Scientist: The target is the SUKH-4 immunity protein from Actinomycetes: MAADPRFRSLWSEDELIPYPREAWLEGGFSPDMLPAGDEIPLDVAVVYTGFLEGDIELFDTIQLSTEDGSLDIRLIVVGAVADNTDLLYVLDPRTGEILQFDLAQQDIQGVNSNFRTFVEFLYQFALFVEADEGKPGRAERAETLRTVLESIDPAAFAPDGWWPLVISQLR

The starting minibinder is: MRRRRRRRKRKRRKKWFEIFMKLFEDIVADREEEEEEEDEEQRRMREKFAAFLLSMAMSAWRKLAKDEDDDDFKEDDVSLKIQ

The predicted pose of the binder on its target:
Amino acid sequence: MAADPRFRSLWSEDELIPYPREAWLEGGFSPDMLPAGDEIPLDVAVVYTGFLEGDIELFDTIQLSTEDGSLDIRLIVVGAVADNTDLLYVLDPRTGEILQFDLAQQDIQGVNSNFRTFVEFLYQFALFVEADEGKPGRAERAETLRTVLESIDPAAFAPDGWWPLVISQLR
Amino acid sequence: MRRRRRRRKRKRRKKWFEIFMKLFEDIVADREEEEEEEDEEQRRMREKFAAFLLSMAMSAWRKLAKDEDDDDFKEDDVSLKIQ
Repeated sequence: MAADPRFRSLWSEDELIPYPREAWLEGGFSPDMLPAGDEIPLDVAVVYTGFLEGDIELFDTIQLSTEDGSLDIRLIVVGAVADNTDLLYVLDPRTGEILQFDLAQQDIQGVNSNFRTFVEFLYQFALFVEADEGKPGRAERAETLRTVLESIDPAAFAPDGWWPLVISQLR
Repeated sequence: MRRRRRRRKRKRRKKWFEIFMKLFEDIVADREEEEEEEDEEQRRMREKFAAFLLSMAMSAWRKLAKDEDDDDFKEDDVSLKIQ
């Protein structure tokens, strides 16, 4: 009912927020695409929450269109980067995929196959951060992280994706 | 138990802030001497990751700042909210 019990080792109860699990299930998401329970960590990273400016809120649906109409899609906002308001993490309800959209460059980058693995990767990244002791040995720990992440969501490691970039920077 | 959880949460947030800032600094320092094979796309992606790390550090910092708002030493943030 609540959150994945693993989250409690890193986050207190007031650091967990609800996500619209029941609405998403009624809208056609498979349970396999969603985290266990109906709460997720709010501040795992700045990827979630109220760093969005204007009227956009977490879990809002936004319309992204090009002026010539070649792109006209609706996406669910699942995160943002606080000091770069042009970067959004979005969930495509048509495919279940998580994408990073760069508003300034109008560029899209793959992140995860679904919301469940996106949250799982953020949890694993939090564990990696907890264990980091500085640059010595980080490359080996990053390779271990990559192995774990790729076993969870192999498609997230397509060559042009976000997570391969993350791992390459940690080595 | 309750005071230990609050201390643990603050310690974790401070640790996360320090680690994210350290990772950010390491990434920025490693960007010198760009290789001629690094094209504009690779540089842009590296900059996206650096921005991501800075945002994580700033989020941890803002959480610490909110804790200071209610760290008046009284146990009681709960009782203040009930007012």

Colleague: Every structure and binding outcome here is computed rather than measured.

Scientist: Is the I19L/L23K/F49M/L54H design expected to keep, gain or lose binding?

Colleague: It is likely to lose binding. The binder's Ile19 and Leu23 lie in its first helix, Phe49 and Leu54 in its second. Neither version settles convincingly on the target, so contacts cannot explain the loss. The starting sequence stays as the reference, our best design so far.

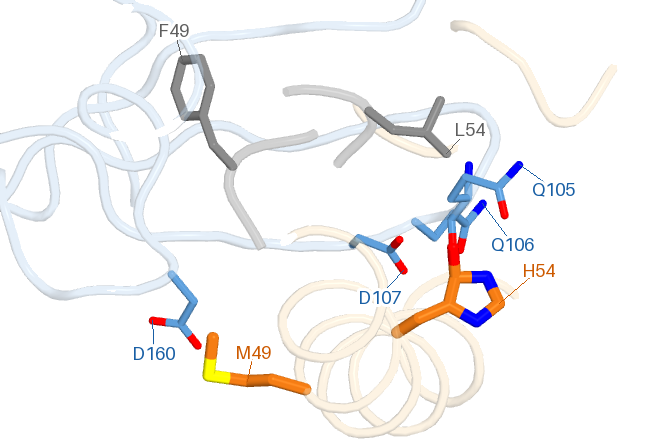
F49M and L54H near the target's Gln105, Gln106, Asp107 and Asp160, with the old binder laid onto the new pose, old side chains gray, new ones orange and target residues blue. Here and below, any dashes link polar atoms that lie close in one sampled model; only those that persist from model to model count as bonds in the text.

Scientist: Is S55G/S59I likely to be harmful to binding?

Colleague: No, likely neutral. On the binder's second helix, Gly55 grazes the target's Ala82, and Ile59 brushes its Asp43 and Ala82. These faint contacts bring no clear advantage, so both serines stay.

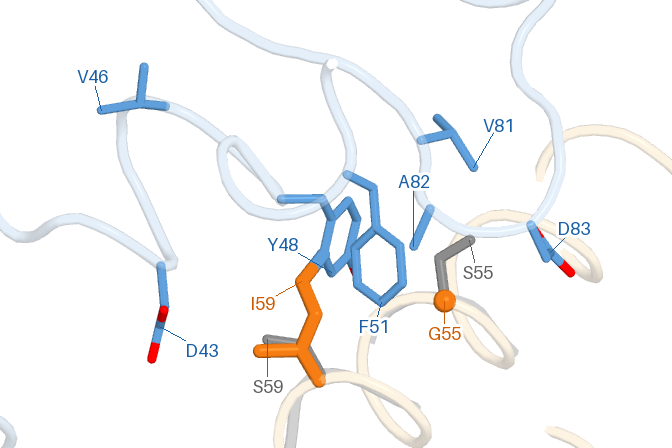
S55G and S59I with target residues including Asp43, Tyr48 and Ala82.

Scientist: Would M56Y hurt the binder's grip?

Colleague: No, predicted binding holds steady. With methionine or tyrosine at this second-helix position, the binder's placement remains uncertain. The reference is unchanged.

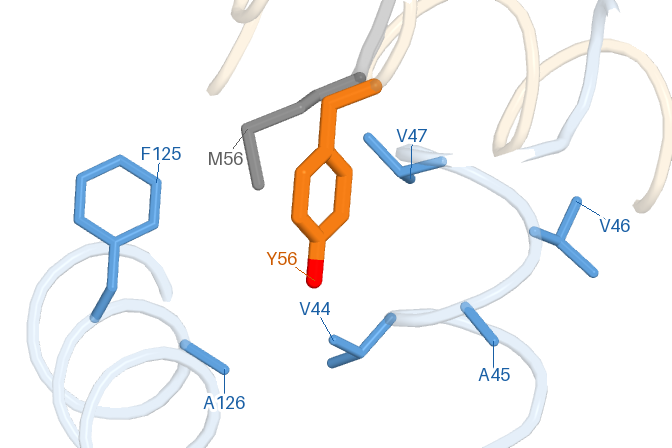
M56Y with target residues including Val44, Val46 and Phe125.

Scientist: Would I27L/M45L be considered affinity-maturing?

Colleague: No, predicted affinity stays flat. One hydrophobic side chain replaces another in each helix, still without a reliable binding position. Neither substitution is kept.

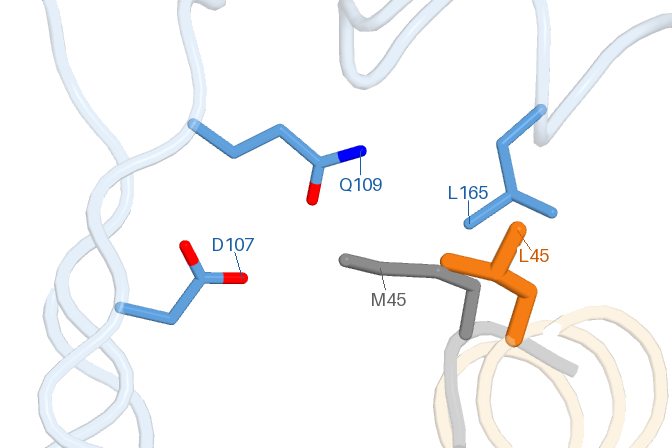
M45L with the target's Asp107, Gln109 and Leu165.

Scientist: Suppose F20Y were present. Would this become a poorer binder?

Colleague: No, a better one in the predictions. The previously unsettled binder now docks, with Tyr20 of its first helix against the target's helical Val129. Tyrosine keeps a ring suited to that hydrophobic side chain, though the contact does not explain why the added hydroxyl helps. This becomes the reference.

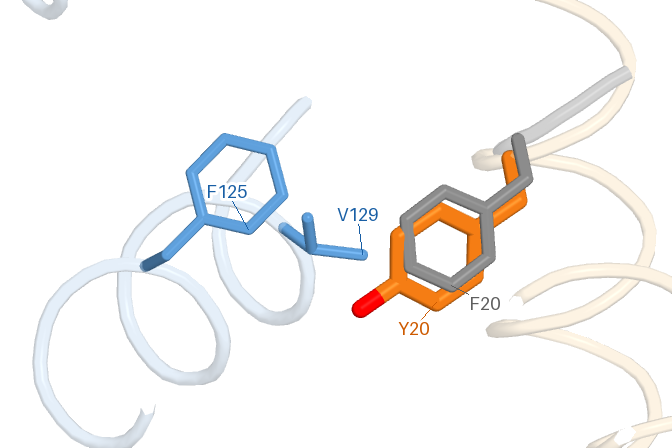
F20Y with the target's Phe125 and Val129.

Scientist: Should I expect I19H to keep, gain or lose binding?

Colleague: It is likely to keep it. The binder's Ile19 rests against the target's Val129 and Asp132. His19 retains the Val129 contact and hydrogen-bonds to the target backbone at Val129, Glu130 and Asp132. Elsewhere, the binder's Ser55 gains contact with the target's Ala82, while its Lys63 loses a salt bridge to the target's Glu15. These changes may cancel out, and Ile19 stays.

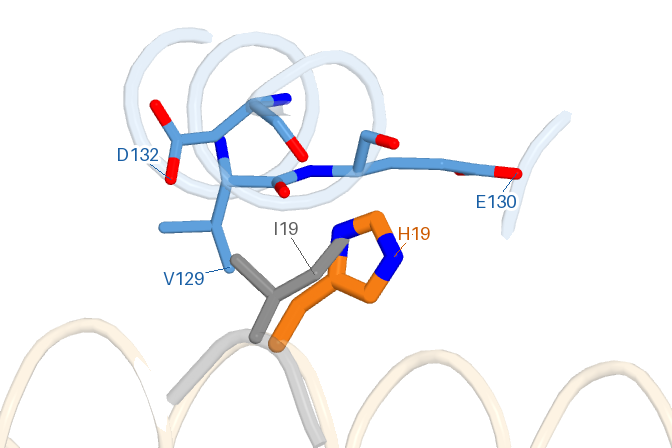
I19H with the target's Val129, Glu130 and Asp132.

Scientist: Is R12K likely to harm binding?

Colleague: No, likely neutral. At this first-helix position, arginine and lysine both hydrogen-bond to the target's Ser9 backbone and form a salt bridge with its Glu130. Either positive side chain seems to serve, and the reference keeps Arg12.

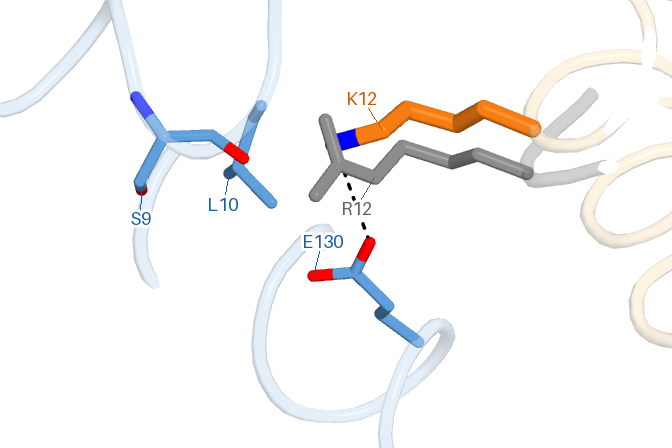
R12K with the target's Ser9, Leu10 and Glu130.

Scientist: Would I19Y hurt the grip on the target?

Colleague: Yes, it is predicted to weaken binding. Tyr19 still meets the target's Val129 but trades Asp132 for Glu130, and the binder shifts. Its Lys9, Trp16 and Leu23 gain contacts with the target's Asp14, Ala126 and Leu170, respectively. However, the binder's Arg12 and Lys15 lose their bonds to Glu130, and its Trp16 leaves the target's Trp11. Since histidine is tolerated, tyrosine's larger ring may be too bulky here. It is dropped.

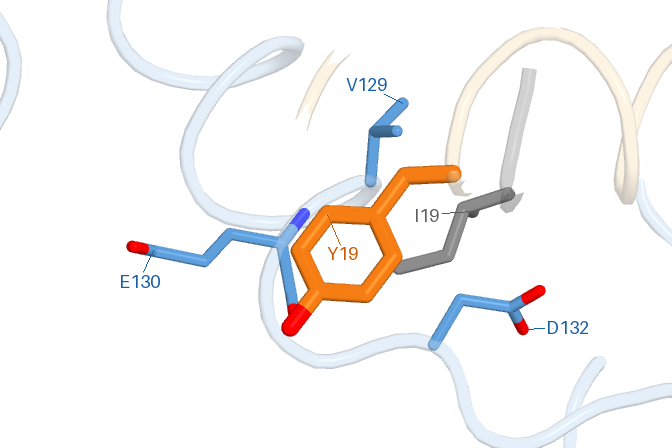
I19Y with the target's Val129, Glu130 and Asp132.

Scientist: Would K66M count as an affinity-maturing change?

Colleague: No, computed affinity stays flat. Neither lysine nor methionine at this second-helix position holds a lasting contact with the target, which probably explains the indifference. Lys66 stays.

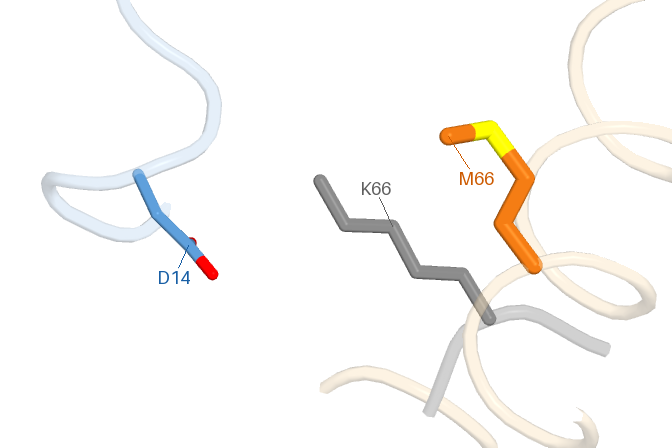
K66M with the target's Asp14.

Scientist: Suppose R13Y/K15R/W16R/L64M were present. Would this be a poorer binder?

Colleague: No, it is predicted to be a better one. In the first helix, Trp16 lies against the target's Leu10 and Trp11 and hydrogen-bonds to its Glu130. Arg16 instead forms salt bridges with both Glu15 and Glu130 of the target. It also takes over a hydrogen bond to the Leu10 backbone from the binder's Arg13, whose replacement, Tyr13, leans on Glu15 rather than pairing with its charge.

The binder's Arg15 forms a salt bridge with Glu130, where Lys15 bonds to that residue's backbone. Meanwhile, the binder's Arg12 loses its links to the target's Ser9 and Glu130, and position 64 in the second helix stays out of steady contact. The new arginines plausibly suit this acidic patch, but no substitution can be credited alone. All four enter the reference.

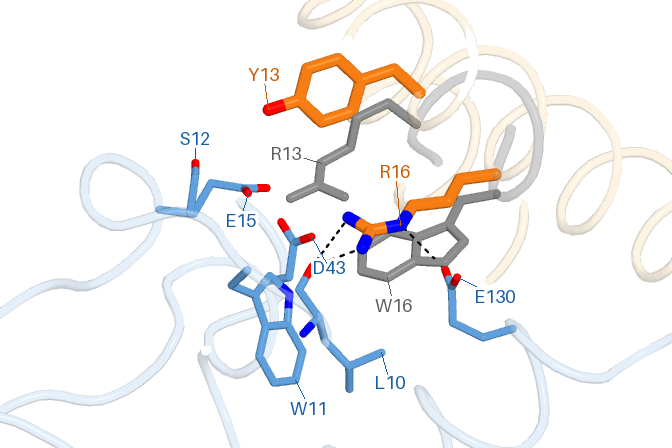
R13Y and W16R with target residues including Leu10, Trp11, Glu15 and Glu130.

Scientist: Is F49M on its own expected to keep, gain or lose binding?

Colleague: It is likely to lose a great deal. The binder's Phe49 nestles among the target's Phe125, Trp162, Val166, Gln169 and Leu170. Met49 loses Trp162 and Leu170, and the binder's nearby Phe52 loses the target's Val46. A broad, rigid ring apparently fills this largely hydrophobic site better than a slim, flexible chain. Phe49 stays.

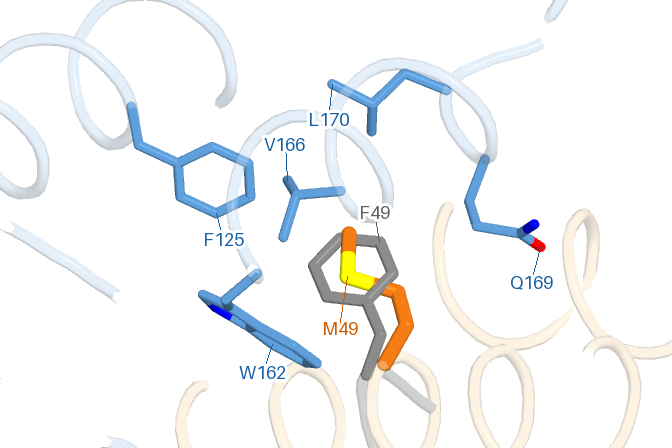
F49M with the target's Phe125, Trp162, Val166, Gln169 and Leu170.

Scientist: Is E41H/F49M/F52M/R62Q likely to be harmful?

Colleague: Yes, likely harmful to binding. All four sit in the second helix. Glu41 hydrogen-bonds to the target's Gln109, which His41 only skims. Met49 reaches the target's Leu170 this time but again misses Trp162. Met52 retains the target's Phe125 but loses Val46, and position 62 has no lasting contact either way. F49M is the natural suspect, although the contacts do not explain why this combination suffers less than F49M alone. None is kept.

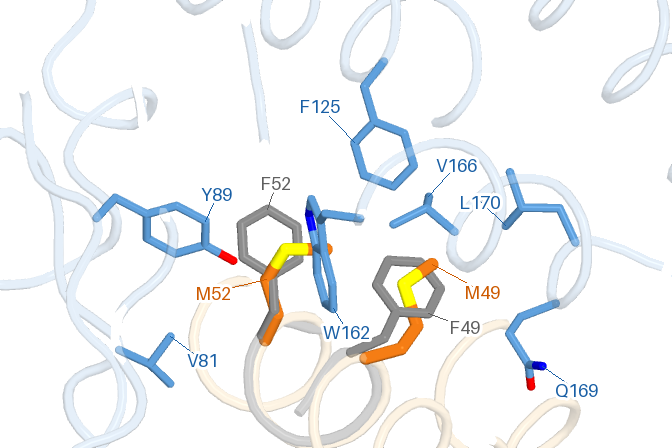
F49M and F52M with target residues including Phe125, Trp162 and Leu170.

Scientist: Would D30N hurt the binder's grip?

Colleague: No, it is predicted to improve it. Asp30, in the first helix, forms salt bridges with the target's Lys135 and Arg171, whereas neutral Asn30 has just a hydrogen bond to Lys135. The binder's Met45 also moves from the target's Gln109 to Gly161. Giving up salt bridges is not an obvious route to improvement, so the reason is unclear. Asn30 joins the reference.

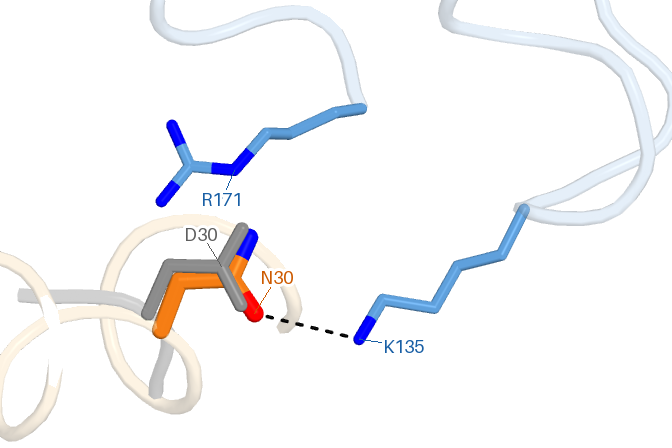
D30N with the target's Lys135 and Arg171.

Scientist: Would I27S/M45Y be considered affinity-maturing?

Colleague: No, it erodes predicted affinity. The binder's Ile27 presses against the target's Gln169, which the small, polar Ser27 hardly reaches. Tyr45 keeps methionine's contact with the target's Leu165 but exchanges Gly161 for Gln109, and the binder's Leu53 loses the target's Phe125. Looser hydrophobic packing may be responsible, though either substitution could cause it. Both are dropped.

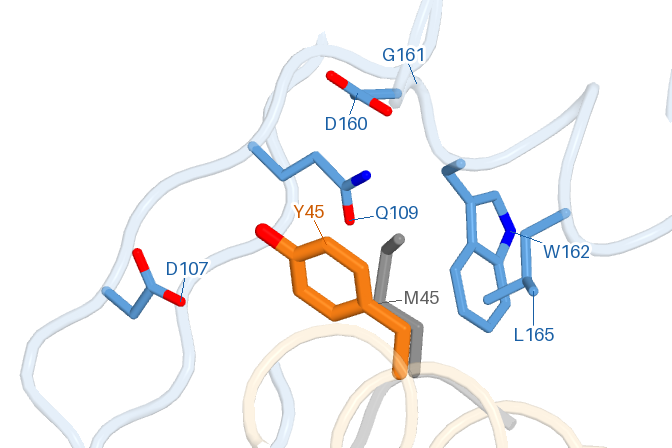
M45Y with target residues including Gln109, Gly161 and Leu165.

Scientist: Suppose I27V/Q42H were present. Would binding become poorer?

Colleague: No, it is predicted to get better. Val27 preserves isoleucine's contact with the target's Gln169. In the second helix, Gln42 only brushes the target's Asp160 and Leu165, while His42 settles against Leu165, perhaps because its ring offers a flatter surface. The binder's Asn30 also leaves the target's Lys135 to hydrogen-bond with Gln169, including its backbone. The two contributions cannot be separated, and both substitutions are kept.

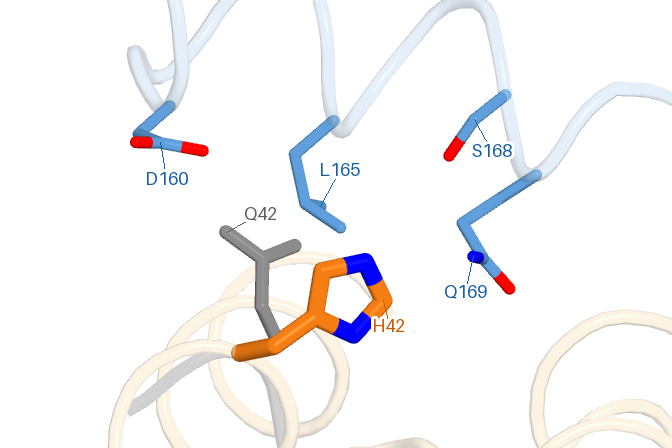
Q42H with the target's Asp160, Leu165, Ser168 and Gln169.

Scientist: Which design is best overall?

Colleague: That last one, which carries R13Y/K15R/W16R/F20Y/I27V/D30N/Q42H/L64M. It has a confidently modelled interface and is predicted to bind far better than the start.

Its sequence is: MRRRRRRRKRKRYKRRFEIYMKLFEDVVANREEEEEEEDEEHRRMREKFAAFLLSMAMSAWRKMAKDEDDDDFKEDDVSLKIQ

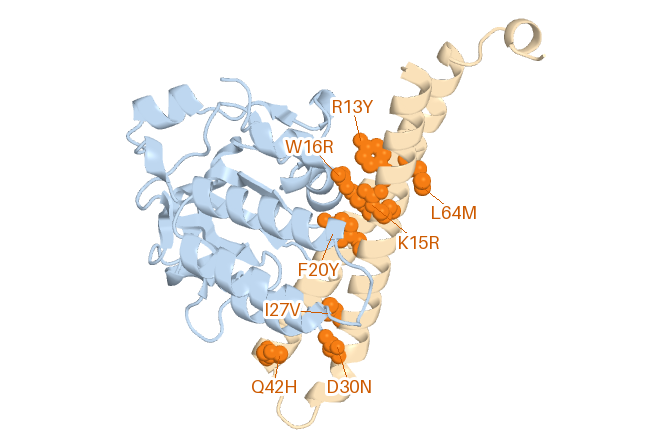
The final complex, with the target pale blue, the binder pale orange and side chains that differ from the start as orange spheres.

Scientist: So what does this target want from a binder?

Colleague: The predictions favor a hydrophobic center with polar contacts around it. The binder's Phe49 fills the site between the target's Phe125 and Trp162, supported by Phe52 and Leu53, while its Ile19 and Tyr20 cover the target's Val129. Positive side chains suit the acidic patches: the binder's Arg15 and Arg16 pair with the target's Glu130, its Arg16 and Lys63 with Glu15, and its Lys48 with Asp102.

At binder position 30, neutral asparagine is favored over aspartate. Val27 and His42, against the target's Gln169 and Leu165, are favored as a pair. The predictions argue against tyrosine at binder position 19, serine at 27 combined with tyrosine at 45 and, most strongly, methionine in place of the ring at 49.